Nanobody substitutions against a bacterial cupin

The starting design is a 123-residue nanobody that sits across strands and neighbouring loops of its target, a bacterial cupin. All structures and binding outcomes here are computed, and none has been measured.

Target sequence: MSESLHPIATKVVYEDDYVRVWHQQVPAGGRIERHLHEHDYFLVNVAGNGPLDVTFHEGTGGELGDAFTFEPQPGRSVFIPKGHMETAHNRGEEYRAVLVELKKPKDSPRT

Starting nanobody: EVQLLESGGGEVQPGGSLRLSCAASGFILSDDVVSWYRQAPGKQREWVSVIFPGGDTDYAESVKGRFTISRDNAKNTLYLQMSSLRAEDTAVYYCAKGPKADLGGLRFKPDYWGQGTLVTVKP

Folding the sequences together gives this model.
Amino acid sequence: MSESLHPIATKVVYEDDYVRVWHQQVPAGGRIERHLHEHDYFLVNVAGNGPLDVTFHEGTGGELGDAFTFEPQPGRSVFIPKGHMETAHNRGEEYRAVLVELKKPKDSPRT
Amino acid sequence: EVQLLESGGGEVQPGGSLRLSCAASGFILSDDVVSWYRQAPGKQREWVSVIFPGGDTDYAESVKGRFTISRDNAKNTLYLQMSSLRAEDTAVYYCAKGPKADLGGLRFKPDYWGQGTLVTVKP
């Protein structure tokens, strides 16, 4: 049987029609359980340098491959396309991040 | 200079067991993310299992509970213990090495591959 999917991060802190903002908090030695990113998102690293051991399941990693170690840099942000089914393990101190999911394109351009 | 050499493949009955080995040279196995992959005839190569530098492991859902990845750092050798083998496990099995972890925070697909070892699970 397939493993159940978990939330992509720890806590939703803001949501509207366009975005959903999450706080991620992973204690030392903690795990981010298997989850699927259903939206494109920005990842903003806040604290902790990992390393984080990351697995992408079912071939969903694309150009990132299937398994790698990620070393977060606080203050760095990155855009990540949707579709990754992921598990991670934090081997370092507490990891904190902000994830900003892009739920849909903005309305027609405003002038 | 990086070389990976798989061995231990062969024919086995359903429900049987087999241990694959991957002798590594040109790098320290425990410093890198190393994985097993497999490719069945007519299919795309698929990820099977990984062991990370810190010793944590992960598995594809299709093999979880039946396969165990491990390494012997003194021999610089990666292993895959396979048990409860099924017909769908028939494939060429490859070990693979990922790039070092400090490549800009983004990982690339494995940069080195072995030549593979054939596992055939008979009816």

Numbering runs sequentially along each chain, without an antibody scheme. Binder V33, V50 and F52 gather around target A67 and F68, while framework Y37 and W47 meet target D66. Binder D56 and D58 make polar contacts along the strands, and CDR3 reaches the target loop at E63 and L64.

Trial 1. What does D56R/D58E do in CDR2? Binder D56 forms a salt bridge with target R31 and a hydrogen bond with H89, close to the acidic D53. Binder D58 hydrogen-bonds to target T55.

Result: The pair is predicted to diminish binding greatly, and no reliable pose emerges. Arginine may repel target R31, though its effect cannot be separated from that of D58E.

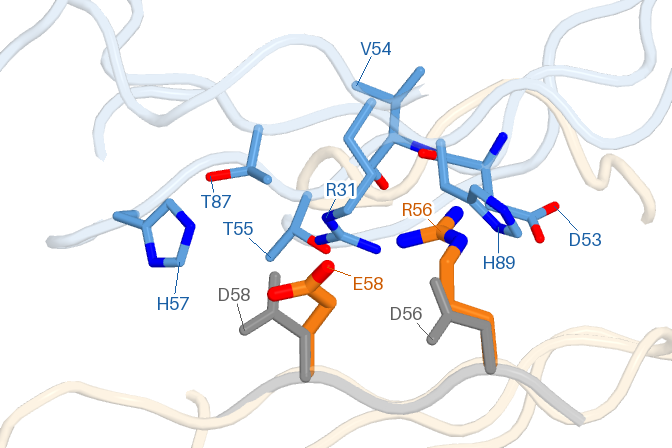
D56R/D58E beside target R31, T55 and H89, with old side chains gray, new ones orange and target residues blue. Only one of the repeated predictions is pictured each time, with dashes for its possible hydrogen bonds; the discussion ignores those that don't recur across predictions.

Trial 2. How does F52R/D58N/G105M fare? In CDR2, F52 lies against target D53, V54, A67 and F68, and D58 bonds to target T55. G105 in CDR3 has no lasting contact.

Result: Predicted binding is sharply diminished, and the nanobody's placement becomes uncertain. Trading an aromatic ring for a charge on a partly nonpolar patch is a plausible cause.

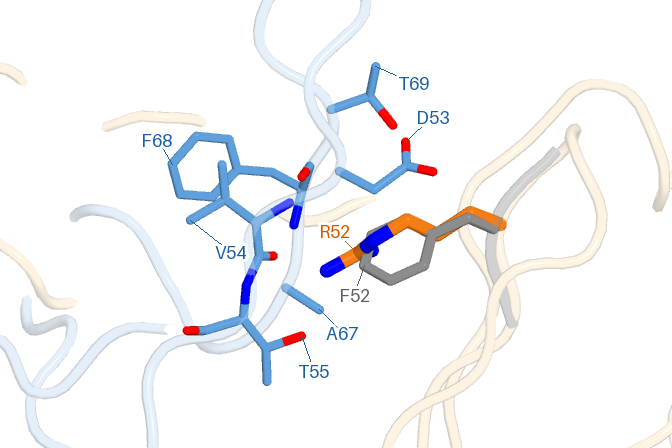
F52R with target D53, V54, A67 and F68.

Trial 3. What about D102G/G105M, at CDR3 positions that make no steady contact with the target?

Result: These substitutions are predicted to boost binding, and the variant becomes the working design. Neither new residue engages the target, but binder F108 gains a backbone-to-backbone hydrogen bond with target L64. The benefit may come indirectly, through the shape of CDR3.

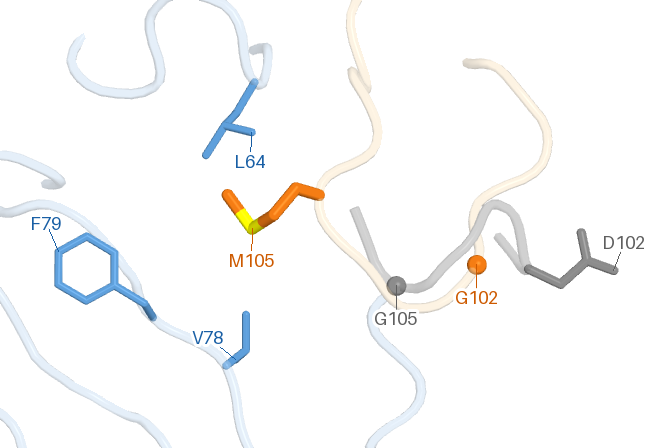
D102G/G105M with target L64, V78 and F79.

Trial 4. What follows from L29V/G102D/G104P? This shortens a CDR1 side chain and, in CDR3, restores aspartate and adds proline. None of the replaced residues consistently touches the target.

Result: A boost in binding is predicted, and all three are carried forward. The new residues also lack steady contacts. Elsewhere, binder P99 now rests on target F68 and binder D58 gains a hydrogen bond to target T87, although binder E61 approaches the like-charged target E58. Proline may stiffen CDR3 usefully, but its contribution is not isolated.

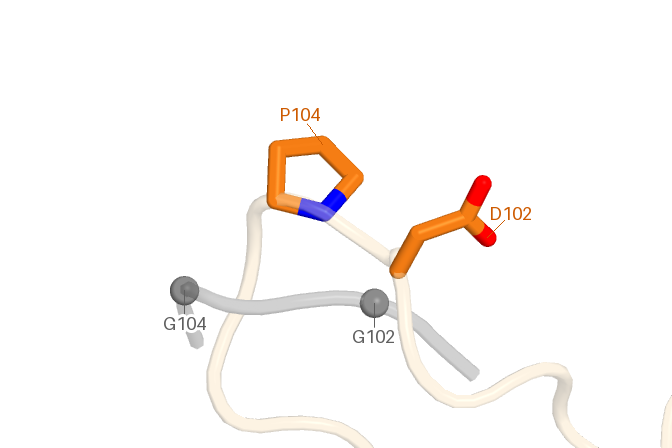
G102D/G104P, with no target residue near enough to be drawn.

Trial 5. How does D56T/P99K/F108I compare? Binder D56 pairs with target R31 and H89. In CDR3, P99 and F108 both lean on target F68, and F108 also contacts target L64.

Result: Binding is predicted to diminish steeply, with no dependable pose. Removing a salt bridge, putting a charge beside a nonpolar ring and losing an aromatic side chain could each contribute.

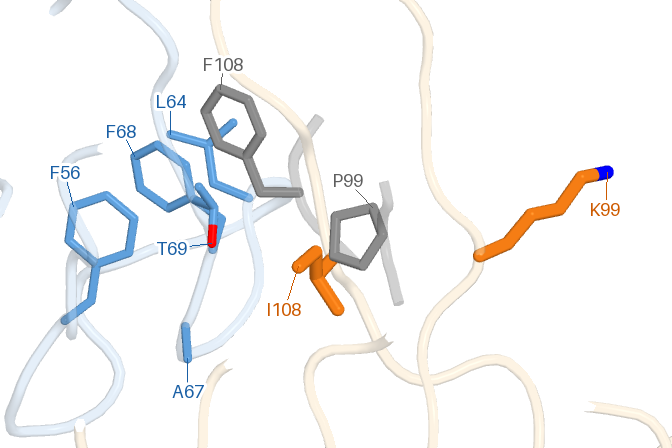
P99K and F108I near target F56, L64 and F68.

Trial 6. What happens with G98R/F108L in CDR3? Binder G98 only grazes target A67, while F108 lies against target L64 and F68.

Result: This variant is predicted to diminish binding severely and cannot be placed reliably. Arginine may need more room than glycine leaves, and leucine, though hydrophobic, may not replace a flat ring.

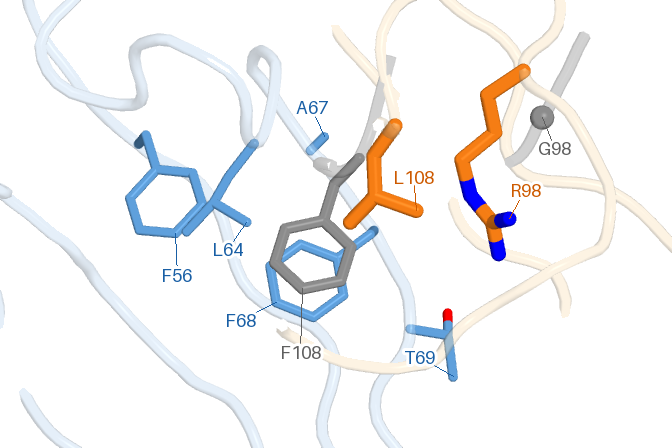
G98R/F108L with target L64, A67 and F68.

Trial 7. What is the effect of F52L/F108H? These binder phenylalanines share target F68, with F52 also meeting target D53 and A67, and F108 meeting target L64.

Result: Modelled binding is greatly diminished, and the pose is uncertain. Leucine lacks the ring and histidine is smaller and more polar, so either may cover this patch less well.

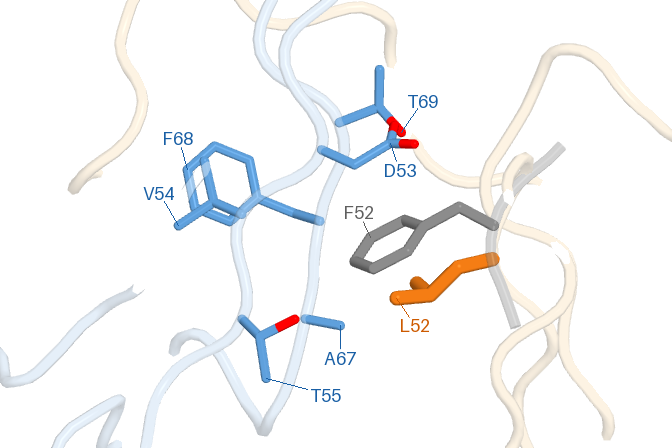
F52L beside target D53, A67 and F68.

Trial 8. What does G98T/P99T change, where binder G98 brushes target A67 and binder P99 rests on target F68?

Result: The threonines are predicted to diminish binding strongly. T98 still only brushes target A67, and T99 loses steady contact. Losing proline's packing or rigidity probably matters, since the variant suffers even though binder E61 no longer sits near the like charge of target E58.

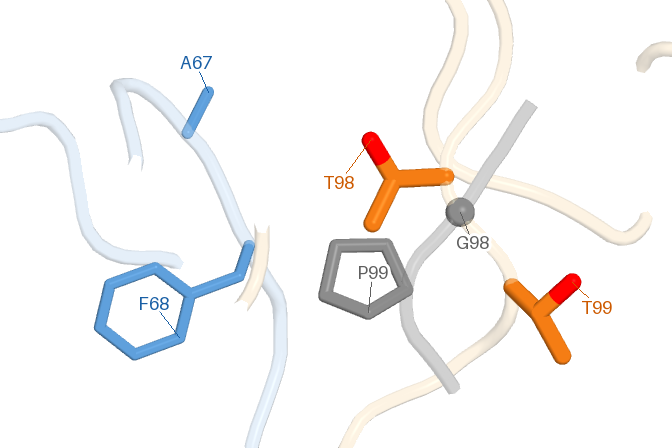
G98T/P99T next to target A67 and F68.

Trial 9. How does CDR3 respond to A101L/K109G? Binder A101 sits against target T69, and binder K109 against target E63.

Result: Predicted binding diminishes sharply, leaving no trustworthy pose. Leucine could crowd the target strand, while glycine removes a positive side chain beside an acidic residue and may loosen the loop.

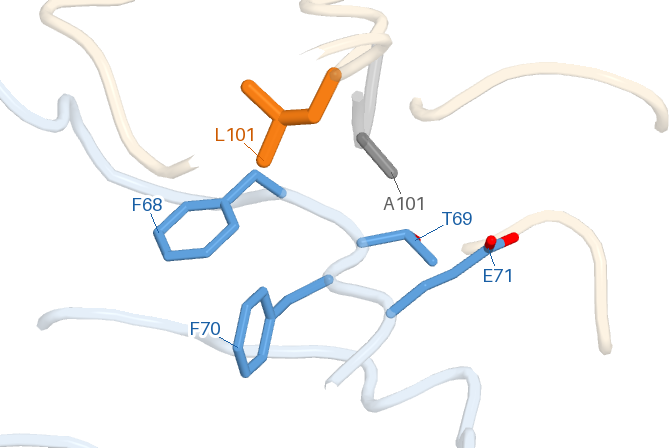
A101L alongside target F68, T69 and F70.

Trial 10. What comes of L106K/K109N? In CDR3, L106 contacts target L64 and V78, and K109 lies along target E63.

Result: Together they are predicted to diminish binding greatly. K106 merely skims target L64, and N109 skims target E63 and G65. Binder D58 loses its bond to target T87, though binder D56 gains packing against target H89. Poorer nonpolar contact and the loss of charge beside E63 are likely causes.

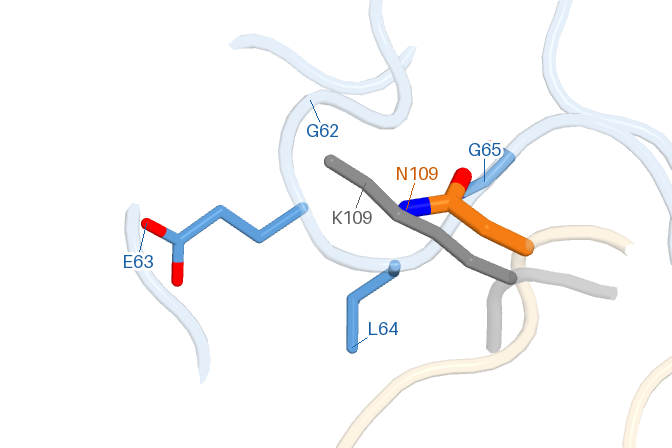
K109N with target E63, L64 and G65.

Trial 11. How does V33T/P99T/A101P perform? V33 in CDR1 and P99 in CDR3 both touch target F68, and binder A101 touches target T69.

Result: Binding is expected to diminish heavily, and no clear pose is found. The threonines bring hydroxyl groups to a nonpolar contact, and proline removes a backbone hydrogen-bond donor beside the target strand. Any of these could be responsible.

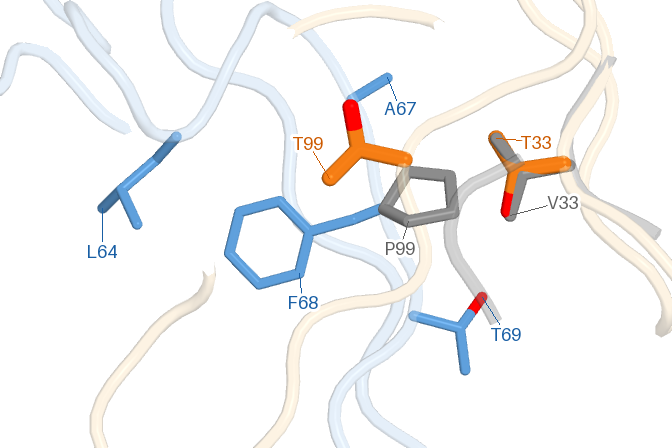
V33T and P99T near target A67, F68 and T69.

Trial 12. What about G54T/F108Y? G54 in CDR2 lightly touches target R91, and binder F108 nestles against target L64 and F68.

Result: The combination is predicted to diminish binding steeply, without a reliable pose. Tyrosine's hydroxyl may fit poorly among nonpolar neighbours, or CDR2 may need glycine's backbone freedom.

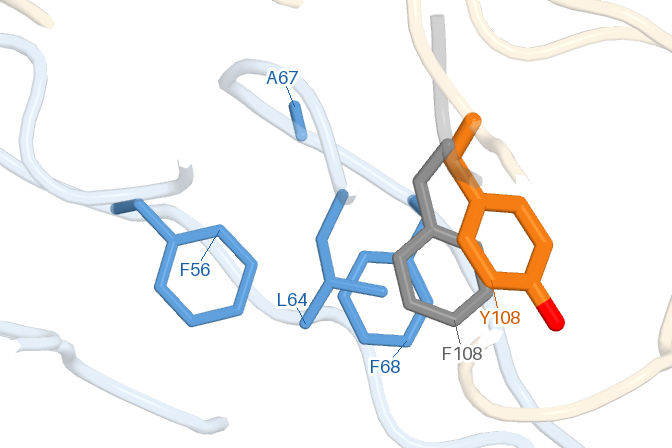
F108Y among target F56, L64 and F68.

Trial 13. What does D58E/R107K do, keeping both charges? Binder D58 hydrogen-bonds to target T55 and T87, while R107 in CDR3 grazes target E63 and L64.

Result: It is predicted to diminish binding, though less severely than the preceding losses. Binder E58 still touches target T55 and forms a salt bridge with R31, but the hydrogen bonds are gone. Binder K107 grazes only target L64, and binder L103 gains contact with target V78. Glutamate may be too long to bond where aspartate does, and a new salt bridge need not bring a net gain.

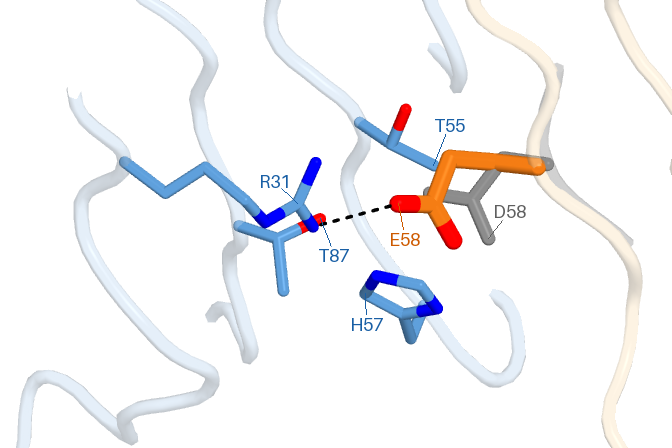
D58E with target R31, T55 and T87.

Trial 14. Where does V50Y/P53Q/F108Y lead? In CDR2, V50 rests on target A67 and P53 lightly meets target T69 and R91. Binder F108 contacts target L64 and F68.

Result: Computed binding is greatly diminished, and the placement is unresolved. Tyrosine may be too bulky at position 50, and losing proline may reshape CDR2. The F108Y shared with trial 12 is also suspect.

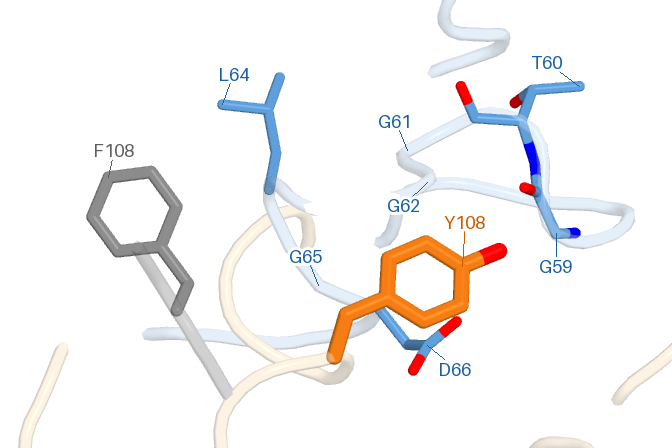
F108Y by the target stretch that includes G62, L64 and D66.

Trial 15. How does D58S/F108D/K109H turn out? Binder D58 bonds to target T55 and T87, F108 lies on target L64 and F68, and K109 meets target E63.

Result: The trio is predicted to diminish binding severely and yields no credible pose. Aspartate in place of a ring on nonpolar residues seems especially costly, although the other substitutions may add to the loss.

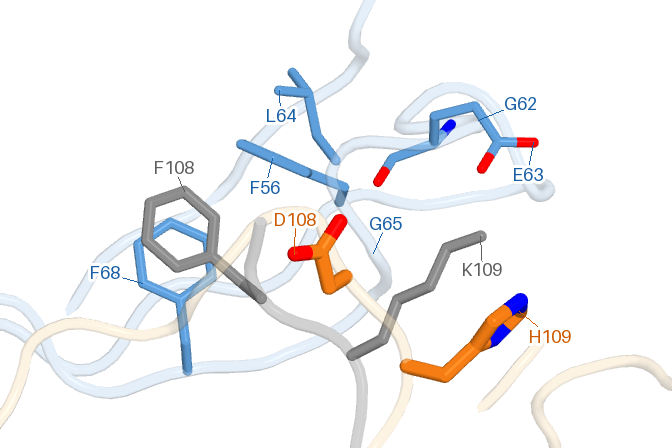
F108D and K109H with target E63, L64 and F68.

Trial 16. What happens with D58N/M105R? Binder D58 hydrogen-bonds to target T55 and T87, while M105 in CDR3 has no lasting contact.

Result: The pair is predicted to boost binding and joins the working design. N58 keeps the bond and packing with target T55, gives up T87 and adds packing against H57. R105 makes no steady contact. Asparagine may suit the site by keeping aspartate's size without its charge, but the contacts do not establish which substitution helps.

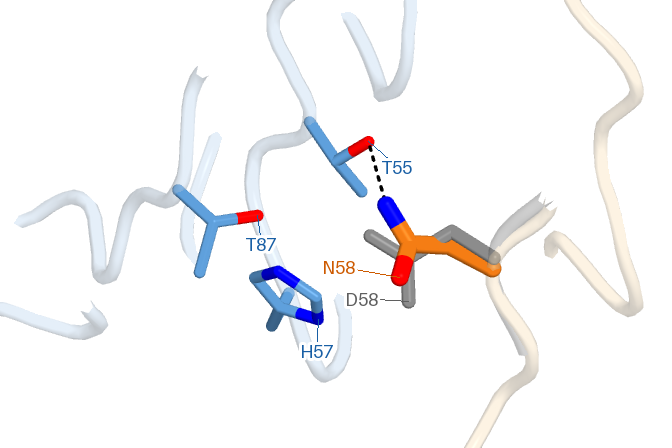
D58N beside target T55, H57 and T87.

Trial 17. What is the effect of G54W/P99W? Binder G54 just reaches target R91, and binder P99 sits on target F68.

Result: The tryptophans are predicted to diminish binding greatly, with no settled pose. Their bulk may crowd the interface, and replacing glycine and proline may distort both loops.

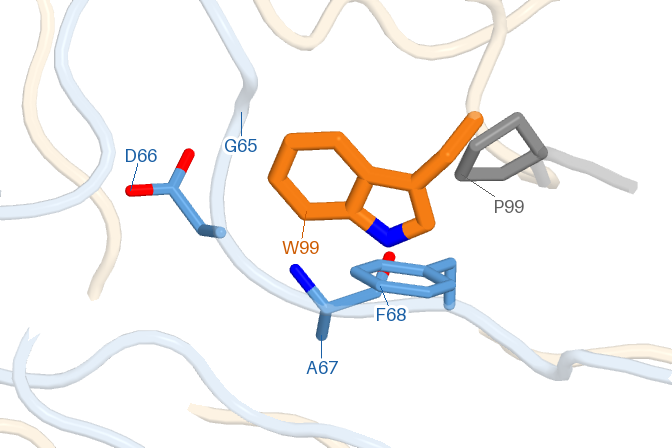
P99W near target D66, A67 and F68.

The best design overall comes from trial 16. It carries L29V/D58N/G104P/G105R relative to the start and is predicted to bind far better.

Final nanobody: EVQLLESGGGEVQPGGSLRLSCAASGFIVSDDVVSWYRQAPGKQREWVSVIFPGGDTNYAESVKGRFTISRDNAKNTLYLQMSSLRAEDTAVYYCAKGPKADLPRLRFKPDYWGQGTLVTVKP

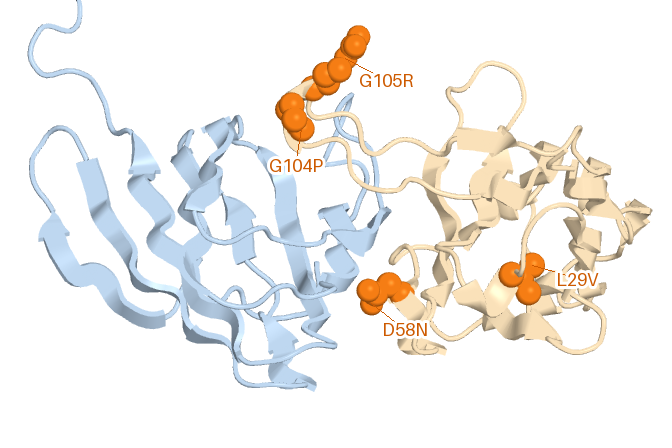
The whole final complex, with the target pale blue, the binder pale orange and side chains that differ from the start as orange spheres.

What does this target want from a binder? The predictions favor close nonpolar packing around target A67 and F68, supplied by compact V33, V50 and P99 and by phenylalanines at binder positions 52 and 108. In the final model, binder F108 also reaches target F56 and L64, while binder L103 and L106 cover target F70 and L64, respectively. Backbone hydrogen bonds join binder A101 to target T69 and binder F108 to target L64.

Around this core, the predictions favor an acidic residue at binder position 56 facing target R31, a short hydrogen-bonding side chain at 58 facing target T55, and lysine at 109, which forms a salt bridge with target E63 in the final model. Framework Y37 and W47 hold target D66 and binder E61 pairs with target R34, though no trial varies them.

The predictions disfavor variants that replace either phenylalanine, put polar groups on the nonpolar contacts, or add bulk at binder positions 50, 54, 98, 99 or 101. Because the substitutions come in groups, these preferences remain inferences. The favored route is to preserve the core and adjust its surroundings, especially CDR3 positions such as 104 and 105 that make no steady contact with the target.